# Substitutions in a minibinder against a nuclear transport factor 2 family protein

The target was a nuclear transport factor 2 family protein from Halieaceae.

Target sequence: MNKLEQRLEEMEQQLRHLRAEQAIRQLKARYLNACDRQDPEAVRACFAEGEVIIDMSYFGQCHNRDEFVDGIFVPRGCHDYVLDMHHCANPEIEVLDEQQARGTWSLNYRNINTRDQTLTLLSALYHDEYRCIDGDWKISRSRTEYRTVLSCSYAPGTLEVNIAARSLAQVD

Starting binder sequence: SELRKRIIEEAKESLERIAKRFPESAAKLRELYNLFMERNSEVESILKRFRDFLKRAEKMPEEEVIIGLALFNTLM

The predicted pose of the binder on its target:
């Protein structure tokens, strides 16, 4: 009886852990899909309210979700000529407790800009923190570490490489 | 606006200091700067971040400056 009850409690805790990890995977996918379909309110909803650090490296930091969505995503990302695709893979997720988690993701990003006639292939890492708020997991911190970039100008029959490089961000 | 004009002026000053450091790349640096400004001079929040990047870029290696400018043009 006591051994069986202890085993059931351990299994329940393991299930809560697995469910949290699955919810975080769904959250990250939901965020990236919202970015790709250019849906500002869906993007905003993926972040916690209040103070949130969004570190975009070369582009600086945002200190809450509204600064990111209204100051960056809408004016740069929400145009008919911006054709984005964000694919994350290889997550390493750590659920710390029932309210906190962190994760790293490999980003494969493709942008087509039909105004500028460019193609950009970019790889990066996301270093995220998550909080569970009222039963919902939210992004509470995110840092983008750029790794590689290939940018090309396109025209009929041609593809001209503008840049092919690795980020020089310092290893700390 | 008056604030926007000041931000643009500061960004240009930083760019010219960078171009002086890298004379062989100066034309490319100015091209990337001008391209960004043609497309984004009306969005103050983006201009502030570009100005701030250029100020930090005054002390960056050439390759990092070029990558940062390219990323601004593609992602910002």
């Amino acid at each position: 009886m006591n051994k069986l009850e202890q085993r059931l409690e351990e299994m329940e805790q393991q299930l809560r852990h697995l469910r949290a990890e699955q919810a975080i995977r769904q959250l990250k996918a939901r965020y990236l899909n919202a970015c790709d379909r250019q849906d500002p309110e869906a993007v905003r909803a993926c972040f916690a309210e209040g103070e949130v650090i969004i570190d975009m490296s070369y582009f600086g930091q945002c200190h809450n979700r509204d600064e990111f969505v209204d100051g960056i995503f809408v004016p740069r990302g929400c145009h008919d000529y911006v054709l984005d695709m964000h694919h994350c893979a290889n997550p390493e997720i750590e659920v710390l407790d029932e309210q906190q988690a962190r994760g790293t993701w490999s980003l494969n990003y493709r942008n087509i800009n039909t105004r500028d006639q460019t193609l950009t292939l970019l790889s990066a890492l996301y270093h995220d923190e998550y909080r569970c708020i009222d039963g919902d997991w939210k992004i509470s911190r995110s840092r983008t570490e750029y790794r590689t970039v290939l940018s090309c100008s396109y025209a009929p029959g041609t593809l001209e490489v503008n840049i092919a490089a690795r980020s020089l961000a310092q290893v700390d | 606006s008056e604030l926007r004009k000041r931000i643009i002026e500061e960004a240009k000053e930083s760019l010219e200091r960078i171009a002086k450091r890298f004379p062989e790349s100066a034309a490319k640096l100015r091209e990337l700067y001008n391209l960004f400004m043609e497309r984004n001079s009306e969005v103050e929040s983006i201009l502030k971040r570009f100005r701030d990047f250029l100020k930090r870029a005054e002390k960056m290696p050439e390759e990092e400056v070029i990558i940062g400018l390219a990323l601004f043009n593609t992602l910002m």

All structures and outcomes here were computed, and none reflects a measured affinity.

## 1. Arg39 to Glu and Phe53 to Ile

In the starting binder, which served as the first reference, Arg39 on helix 2 formed a salt bridge with target Asp116, and Phe53 on helix 3 rested against target Tyr58. The modelled interface deteriorated sharply. The mutant could not be placed reliably on the target. Charge repulsion or lost aromatic packing may have been responsible.

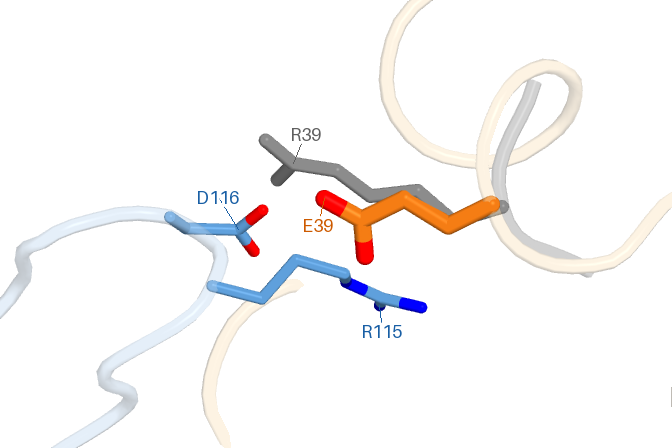
Binder Arg39 to Glu beside target Arg115 and Asp116, with the old side chain gray, the new one orange and target residues blue. The close-ups each come from a single predicted structure, whose polar contacts are dashed; the text follows the consensus of the predictions, so the two can differ.

## 2. Glu63 to Tyr and Gly68 to Leu

On binder helix 4, Glu63 grazed target Leu168, and Gly68 grazed target Tyr58. The predicted effect was negative. The new tyrosine found no stable partner, while the leucine met target Tyr58 and Leu168. Binder Phe53 and Glu64 lost their packing against target Tyr58, suggesting that the added bulk displaced useful contacts.

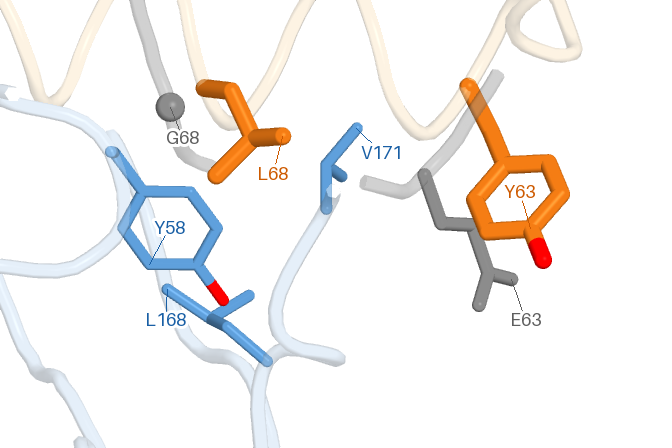
Binder Gly68 to Leu and Glu63 to Tyr, with target Tyr58, Leu168 and Val171.

## 3. Phe53 to Ile and Leu71 to Ile

Binder Phe53 touched target Tyr58, and binder Leu71, on helix 4, lay against target Tyr58, Phe59 and Tyr146. The predicted effect was strongly negative. No reliable arrangement of the complex emerged. Isoleucine branches close to the backbone and may fit these rings poorly despite being hydrophobic.

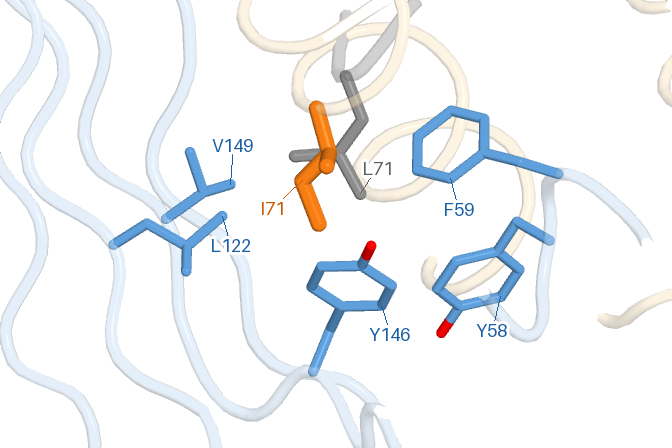
Binder Leu71 to Ile, with target Tyr58, Phe59 and Tyr146.

## 4. Glu10 to Asp

Glu10, on binder helix 1, had no persistent contact with the target. The modelled interface was essentially unchanged, and the reference was kept. Aspartate also found no partner, so shortening this side chain while preserving its charge probably mattered little.

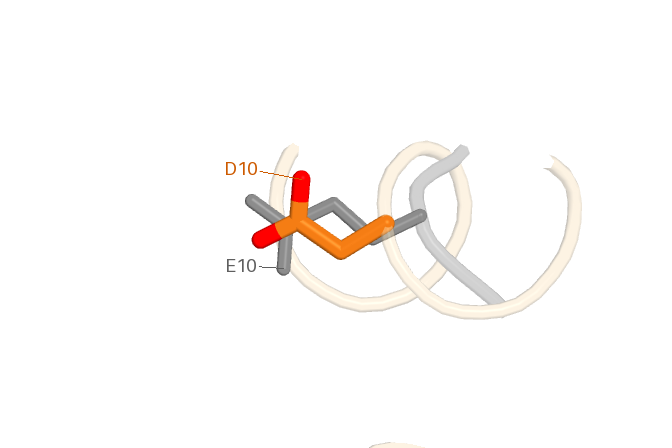
Binder Glu10 to Asp, with no target residue near enough to show.

## 5. Ala70 to Val

Ala70, on binder helix 4, sat against target Ile163. The modelled interface improved, and this mutant became the reference. Valine kept the same partner, plausibly covering more of its nonpolar surface. Nearby, binder Glu64 gained hydrogen bonds to target Tyr58 and Ser167, so some of the benefit may have been indirect.

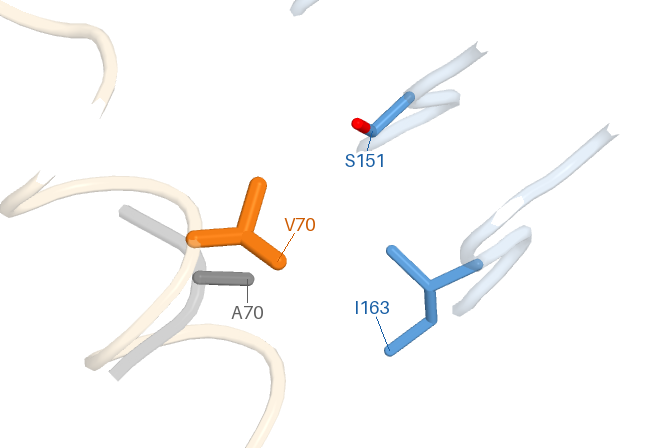
Binder Ala70 to Val, with target Ser151 and Ile163.

## 6. Gly68 to Met and Met76 to Val

Binder Gly68 scarcely reached target Tyr58, while the binder's terminal Met76 contacted target Met56, Phe59, Ile72 and Arg76. Together, the substitutions had a negative predicted effect. The new methionine reached target Tyr58 and Phe59, but the valine touched only target Ile72 and Phe73. Crowding at position 68 or reduced reach at the terminus could explain the result.

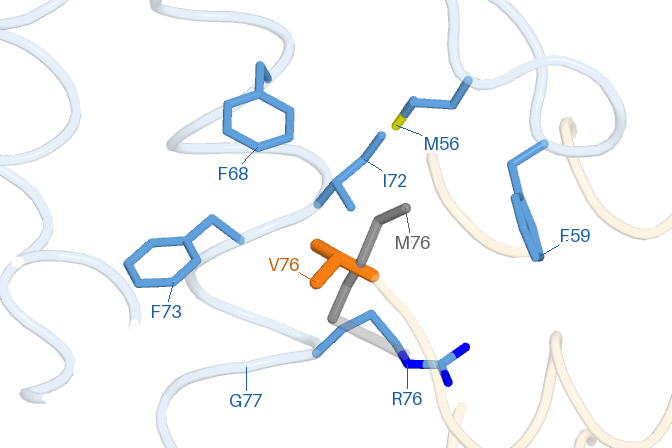
Binder Met76 to Val, with target Met56, Phe59, Ile72, Phe73 and Arg76.

## 7. Glu63 to Lys

In the reference, binder Glu63 leaned on target Ala165. The predicted effect was neutral, and the substitution was not retained. Lysine contacted target Leu168 instead. Tolerance of a charge reversal suggested that this position had no important electrostatic role.

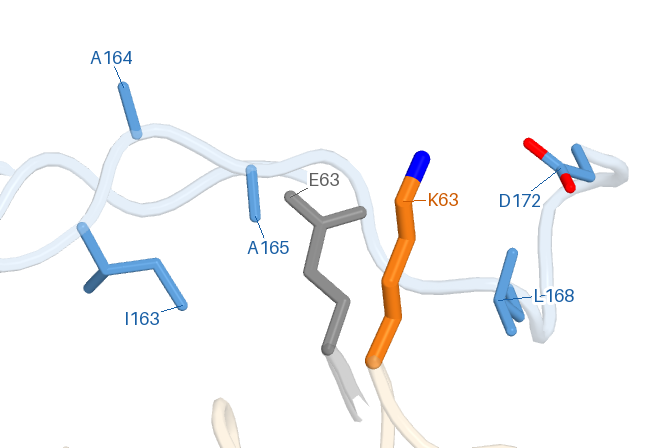
Binder Glu63 to Lys, with target Ala165, Leu168 and Asp172.

## 8. Glu63 to His and Thr74 to Arg

Binder Glu63 touched target Ala165, and binder Thr74, further along helix 4, touched target Asn111 and Thr120. The predicted effect was positive, so both substitutions entered the reference. Histidine only brushed target Arg166 and Leu168, whereas arginine lay against target Thr118 and hydrogen-bonded to target Ser151 and Asn162. Its long reach to these polar groups is a plausible explanation, although neither substitution was tested alone.

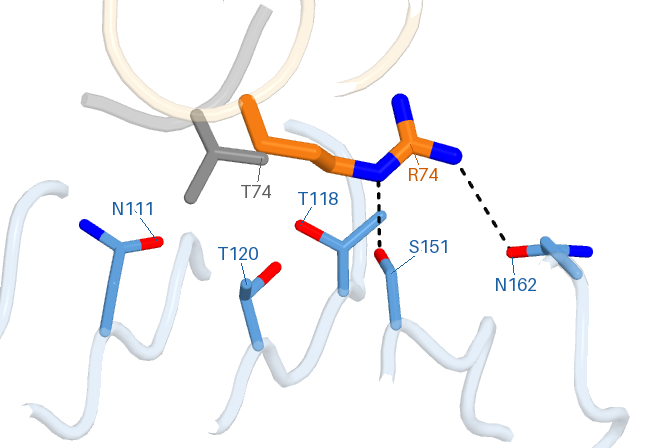
Binder Thr74 to Arg, with target Asn111, Thr118, Thr120, Ser151 and Asn162.

## 9. Arg39 to Trp

Binder Arg39 paired with target Asp116 while sitting near the like charge of target Arg115. With tryptophan there, the modelled interface deteriorated. The ring settled against target Arg115, but the salt bridge disappeared, as did the hydrogen bond from binder Arg74 to target Ser151. The ion pair was apparently worth more than relief from the neighbouring repulsion.

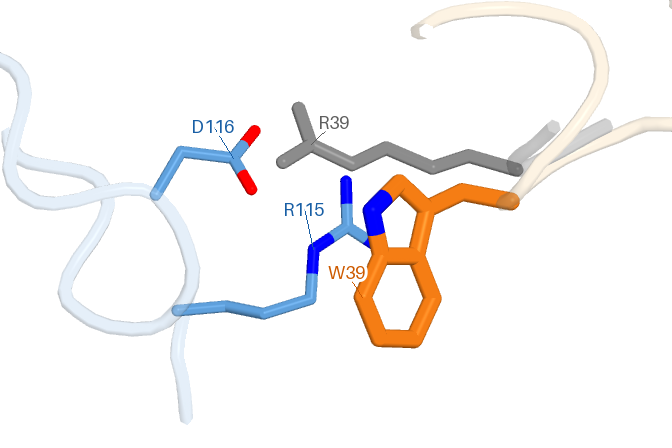
Binder Arg39 to Trp, with target Arg115 and Asp116.

## 10. Phe53 to Ala and Leu71 to Met

Binder Phe53 and Leu71 both contacted target Tyr58, with the leucine also reaching target Phe59 and Tyr146. A large deterioration of the modelled interface followed. Methionine preserved the leucine's partners, but alanine hardly reached target Tyr58. This pointed to the missing phenyl ring, without excluding a cost from the more flexible methionine.

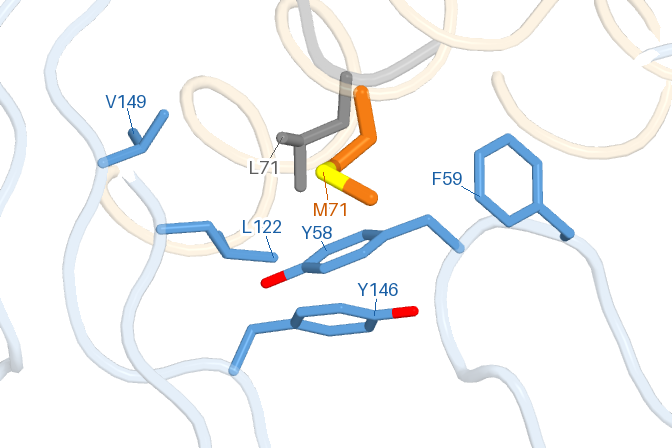
Binder Leu71 to Met, with target Tyr58, Phe59 and Tyr146.

## 11. Phe53 to Ile and Glu64 to Asp

Binder Phe53 rested on target Tyr58, while binder Glu64 hydrogen-bonded to that tyrosine and to the backbone of target Leu168 and Ala169. The predicted effect was strongly negative. Yet isoleucine touched target Tyr58 and Phe59, and aspartate retained those hydrogen bonds, so the local contacts did not explain the drop. Neighbours may have shifted: binder Phe72 lost its packing with target Tyr58, and binder Arg49 its hydrogen bond to target Phe59.

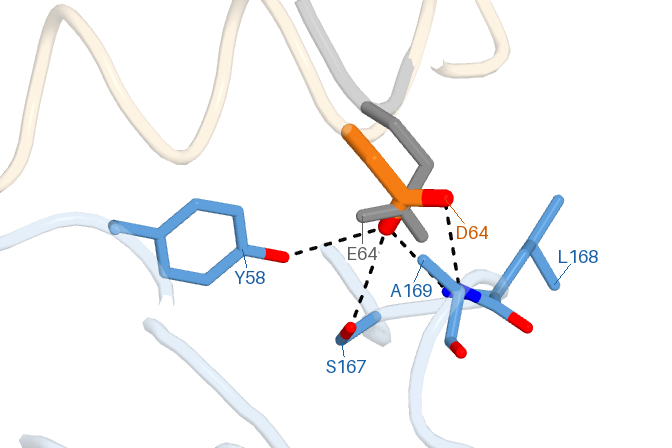
Binder Glu64 to Asp, with target Tyr58, Ser167, Leu168 and Ala169.

## 12. His63 to Asn and Leu71 to Val

Binder His63 skimmed target Arg166 and Leu168, and binder Leu71 nestled among target Tyr58, Phe59 and Tyr146. The modelled interface deteriorated. Asparagine added a hydrogen bond to the backbone of target Arg166, and valine kept the aromatic partners. However, binder Leu75 and Met76 both lost their packing with target Phe59, perhaps because the shorter valine changed how helix 4 sat.

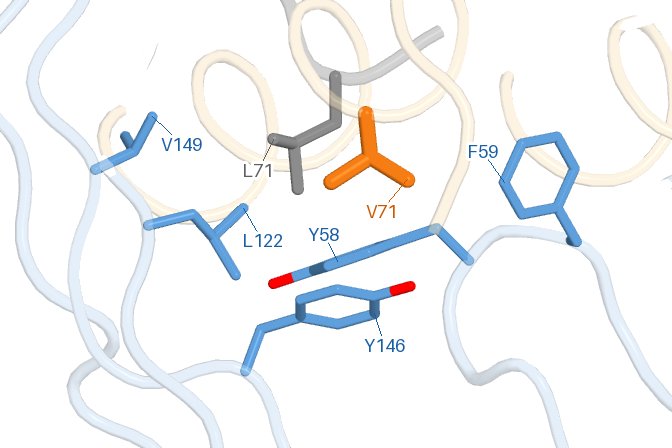
Binder Leu71 to Val, with target Tyr58, Phe59 and Tyr146.

## 13. Asn40 to Lys and Arg49 to His

Asn40, on binder helix 2, hydrogen-bonded to target Arg76. Arg49, on binder helix 3, bonded to the backbone of target Phe59 and Gln61, formed a salt bridge with target Glu67 and touched target Ile72. The modelled interface improved, making this mutant the reference.

Histidine kept the contacts with target Phe59 and Ile72 but lost the salt bridge, and lysine sat near the like charge of target Arg115. These changes did not readily explain the gain. A repositioning may have helped, since binder Ile46 gained packing with target Pro75, and the backbone hydrogen bond to target Arg76 passed from binder Met76 to Leu75.

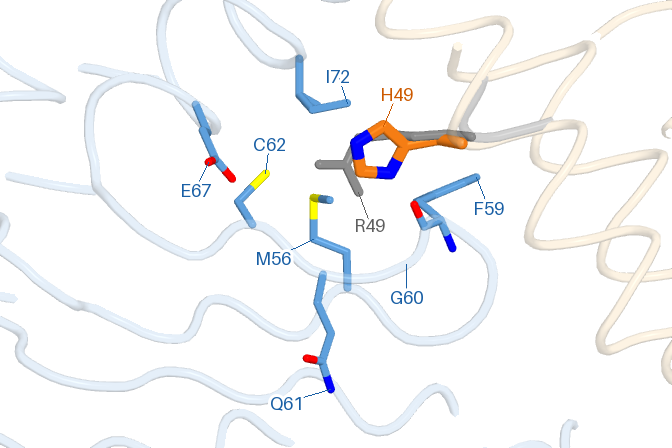
Binder Arg49 to His, with target Phe59, Gln61, Glu67 and Ile72.

## 14. Arg56 to Tyr

Arg56, on binder helix 3, donated hydrogen bonds to the backbone of target Ser57 and Tyr58. Replacing it had a negative predicted effect. Tyrosine made no lasting target contact, probably because its rigid ring could not present a donor to the carbonyls that the flexible arginine had reached.

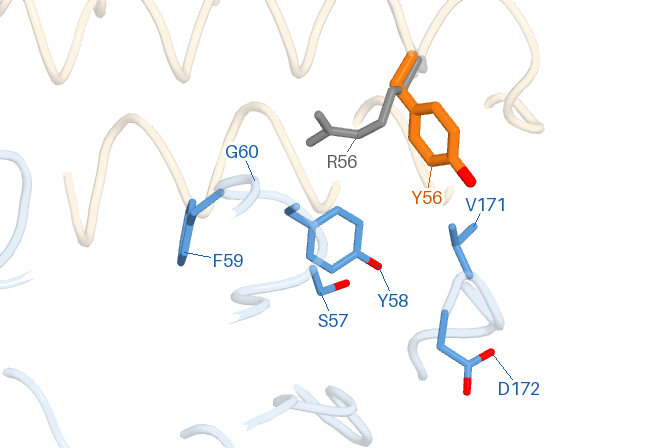
Binder Arg56 to Tyr, with target Ser57, Tyr58, Phe59 and Gly60.

## 15. His63 to Val and Gly68 to Ile

Binder His63 lightly touched target Arg166 and Leu168, as binder Gly68 did target Tyr58. In this mutant, the modelled interface deteriorated. Valine reached target Val171, and isoleucine met target Tyr58, Phe59 and Leu168. Meanwhile, binder His49 and Glu64 lost hydrogen bonds to the target backbone. As with leucine and methionine, bulk at position 68 seemed to add packing at the expense of existing interactions.

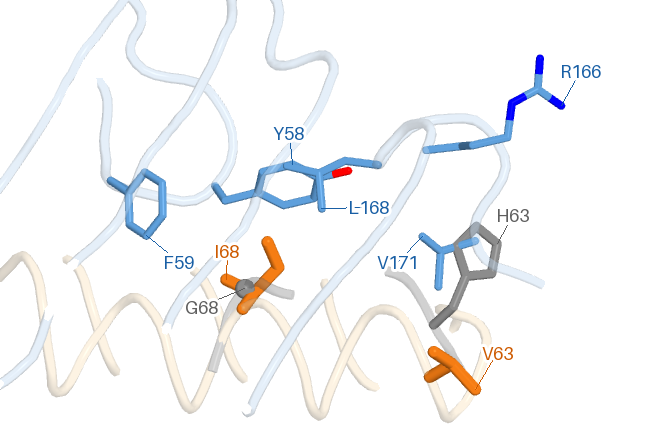
Binder Gly68 to Ile and His63 to Val, with target Tyr58, Phe59, Leu168 and Val171.

## 16. Ile67 to Met and Met76 to Gln

Ile67, on binder helix 4, contacted target Tyr58, Ala165 and Ser167, while binder Met76 lay against target Phe59, Ile72 and Arg76. The predicted effect was large and negative. The new methionine extended the isoleucine's contacts, but glutamine moved away to target Val82 and Asn111. Leaving a largely hydrophobic patch uncovered probably hurt, though either substitution could have contributed.

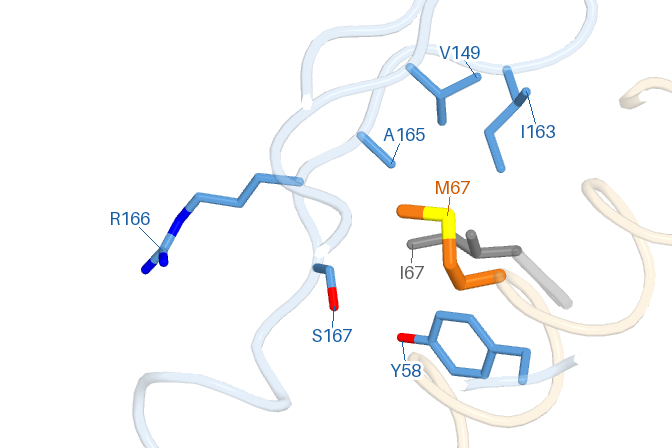
Binder Ile67 to Met, with target Tyr58, Val149, Ala165, Arg166 and Ser167.

## 17. Phe72 to Leu

Phe72, on binder helix 4, pressed against target Tyr58 and Phe59. The modelled interface deteriorated with this substitution. Leucine retained only target Phe59, suggesting that the broader aromatic side chain was needed to span both rings.

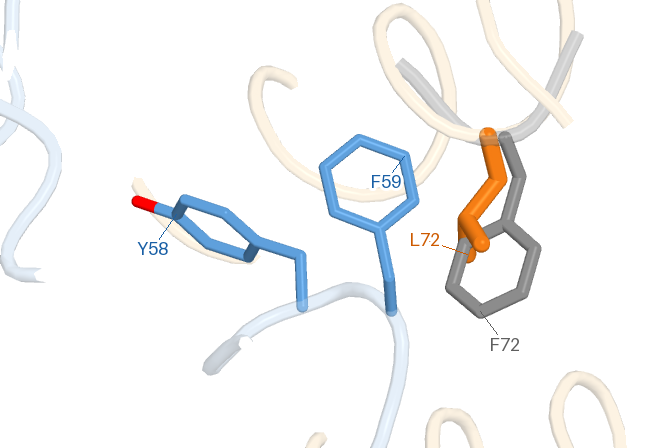
Binder Phe72 to Leu, with target Tyr58 and Phe59.

## The final design and what the target wants

Mutant 13 was the best overall, with a confidently modelled interface that was greatly improved over the start. It carried Asn40 to Lys, Arg49 to His, Glu63 to His, Ala70 to Val and Thr74 to Arg.

Final binder sequence: SELRKRIIEEAKESLERIAKRFPESAAKLRELYNLFMERKSEVESILKHFRDFLKRAEKMPEHEVIIGLVLFNRLM

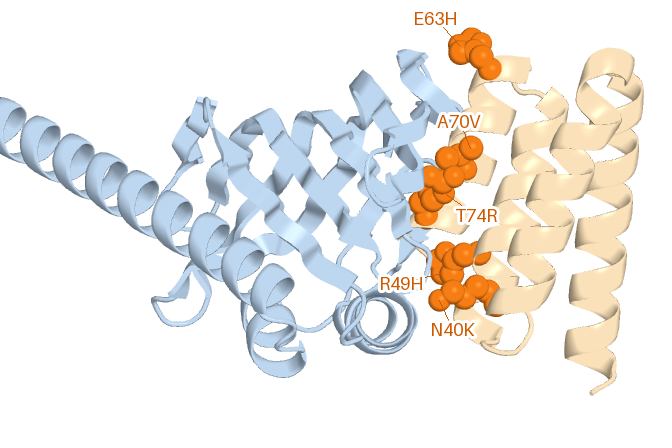
The final complex, with the target pale blue, the binder pale orange and side chains that differ from the start as orange spheres.

The predictions favored a close hydrophobic fit around target Tyr58 and Phe59, built from the binder's aromatic Phe53 and Phe72 and its nonpolar Ile67, Leu71, Leu75 and Met76, with Gly68 leaving room. Of these, only Phe72 was tested alone, although every mutant lacking Phe53 fared far worse. Valine was preferred to alanine at binder position 70, facing target Ile163.

Around that core, the predictions favored long polar side chains on the binder: Arg39 for target Asp116, Arg56 and Glu64 for the target backbone, and Arg74 for target Ser151 and Asn162. The evidence for positions 64 and 74 came from paired substitutions, and binder Lys40 and His49 were likewise supported only together. Binder position 63 accepted either charge.

The predictions argued against removing the binder's core aromatic rings, reshaping Leu71, adding bulk at position 68, making position 76 shorter or polar, and trading Arg39 or Arg56 for aromatics. Extra contacts at a substituted position were not enough, so each should be weighed against what its neighbours lose.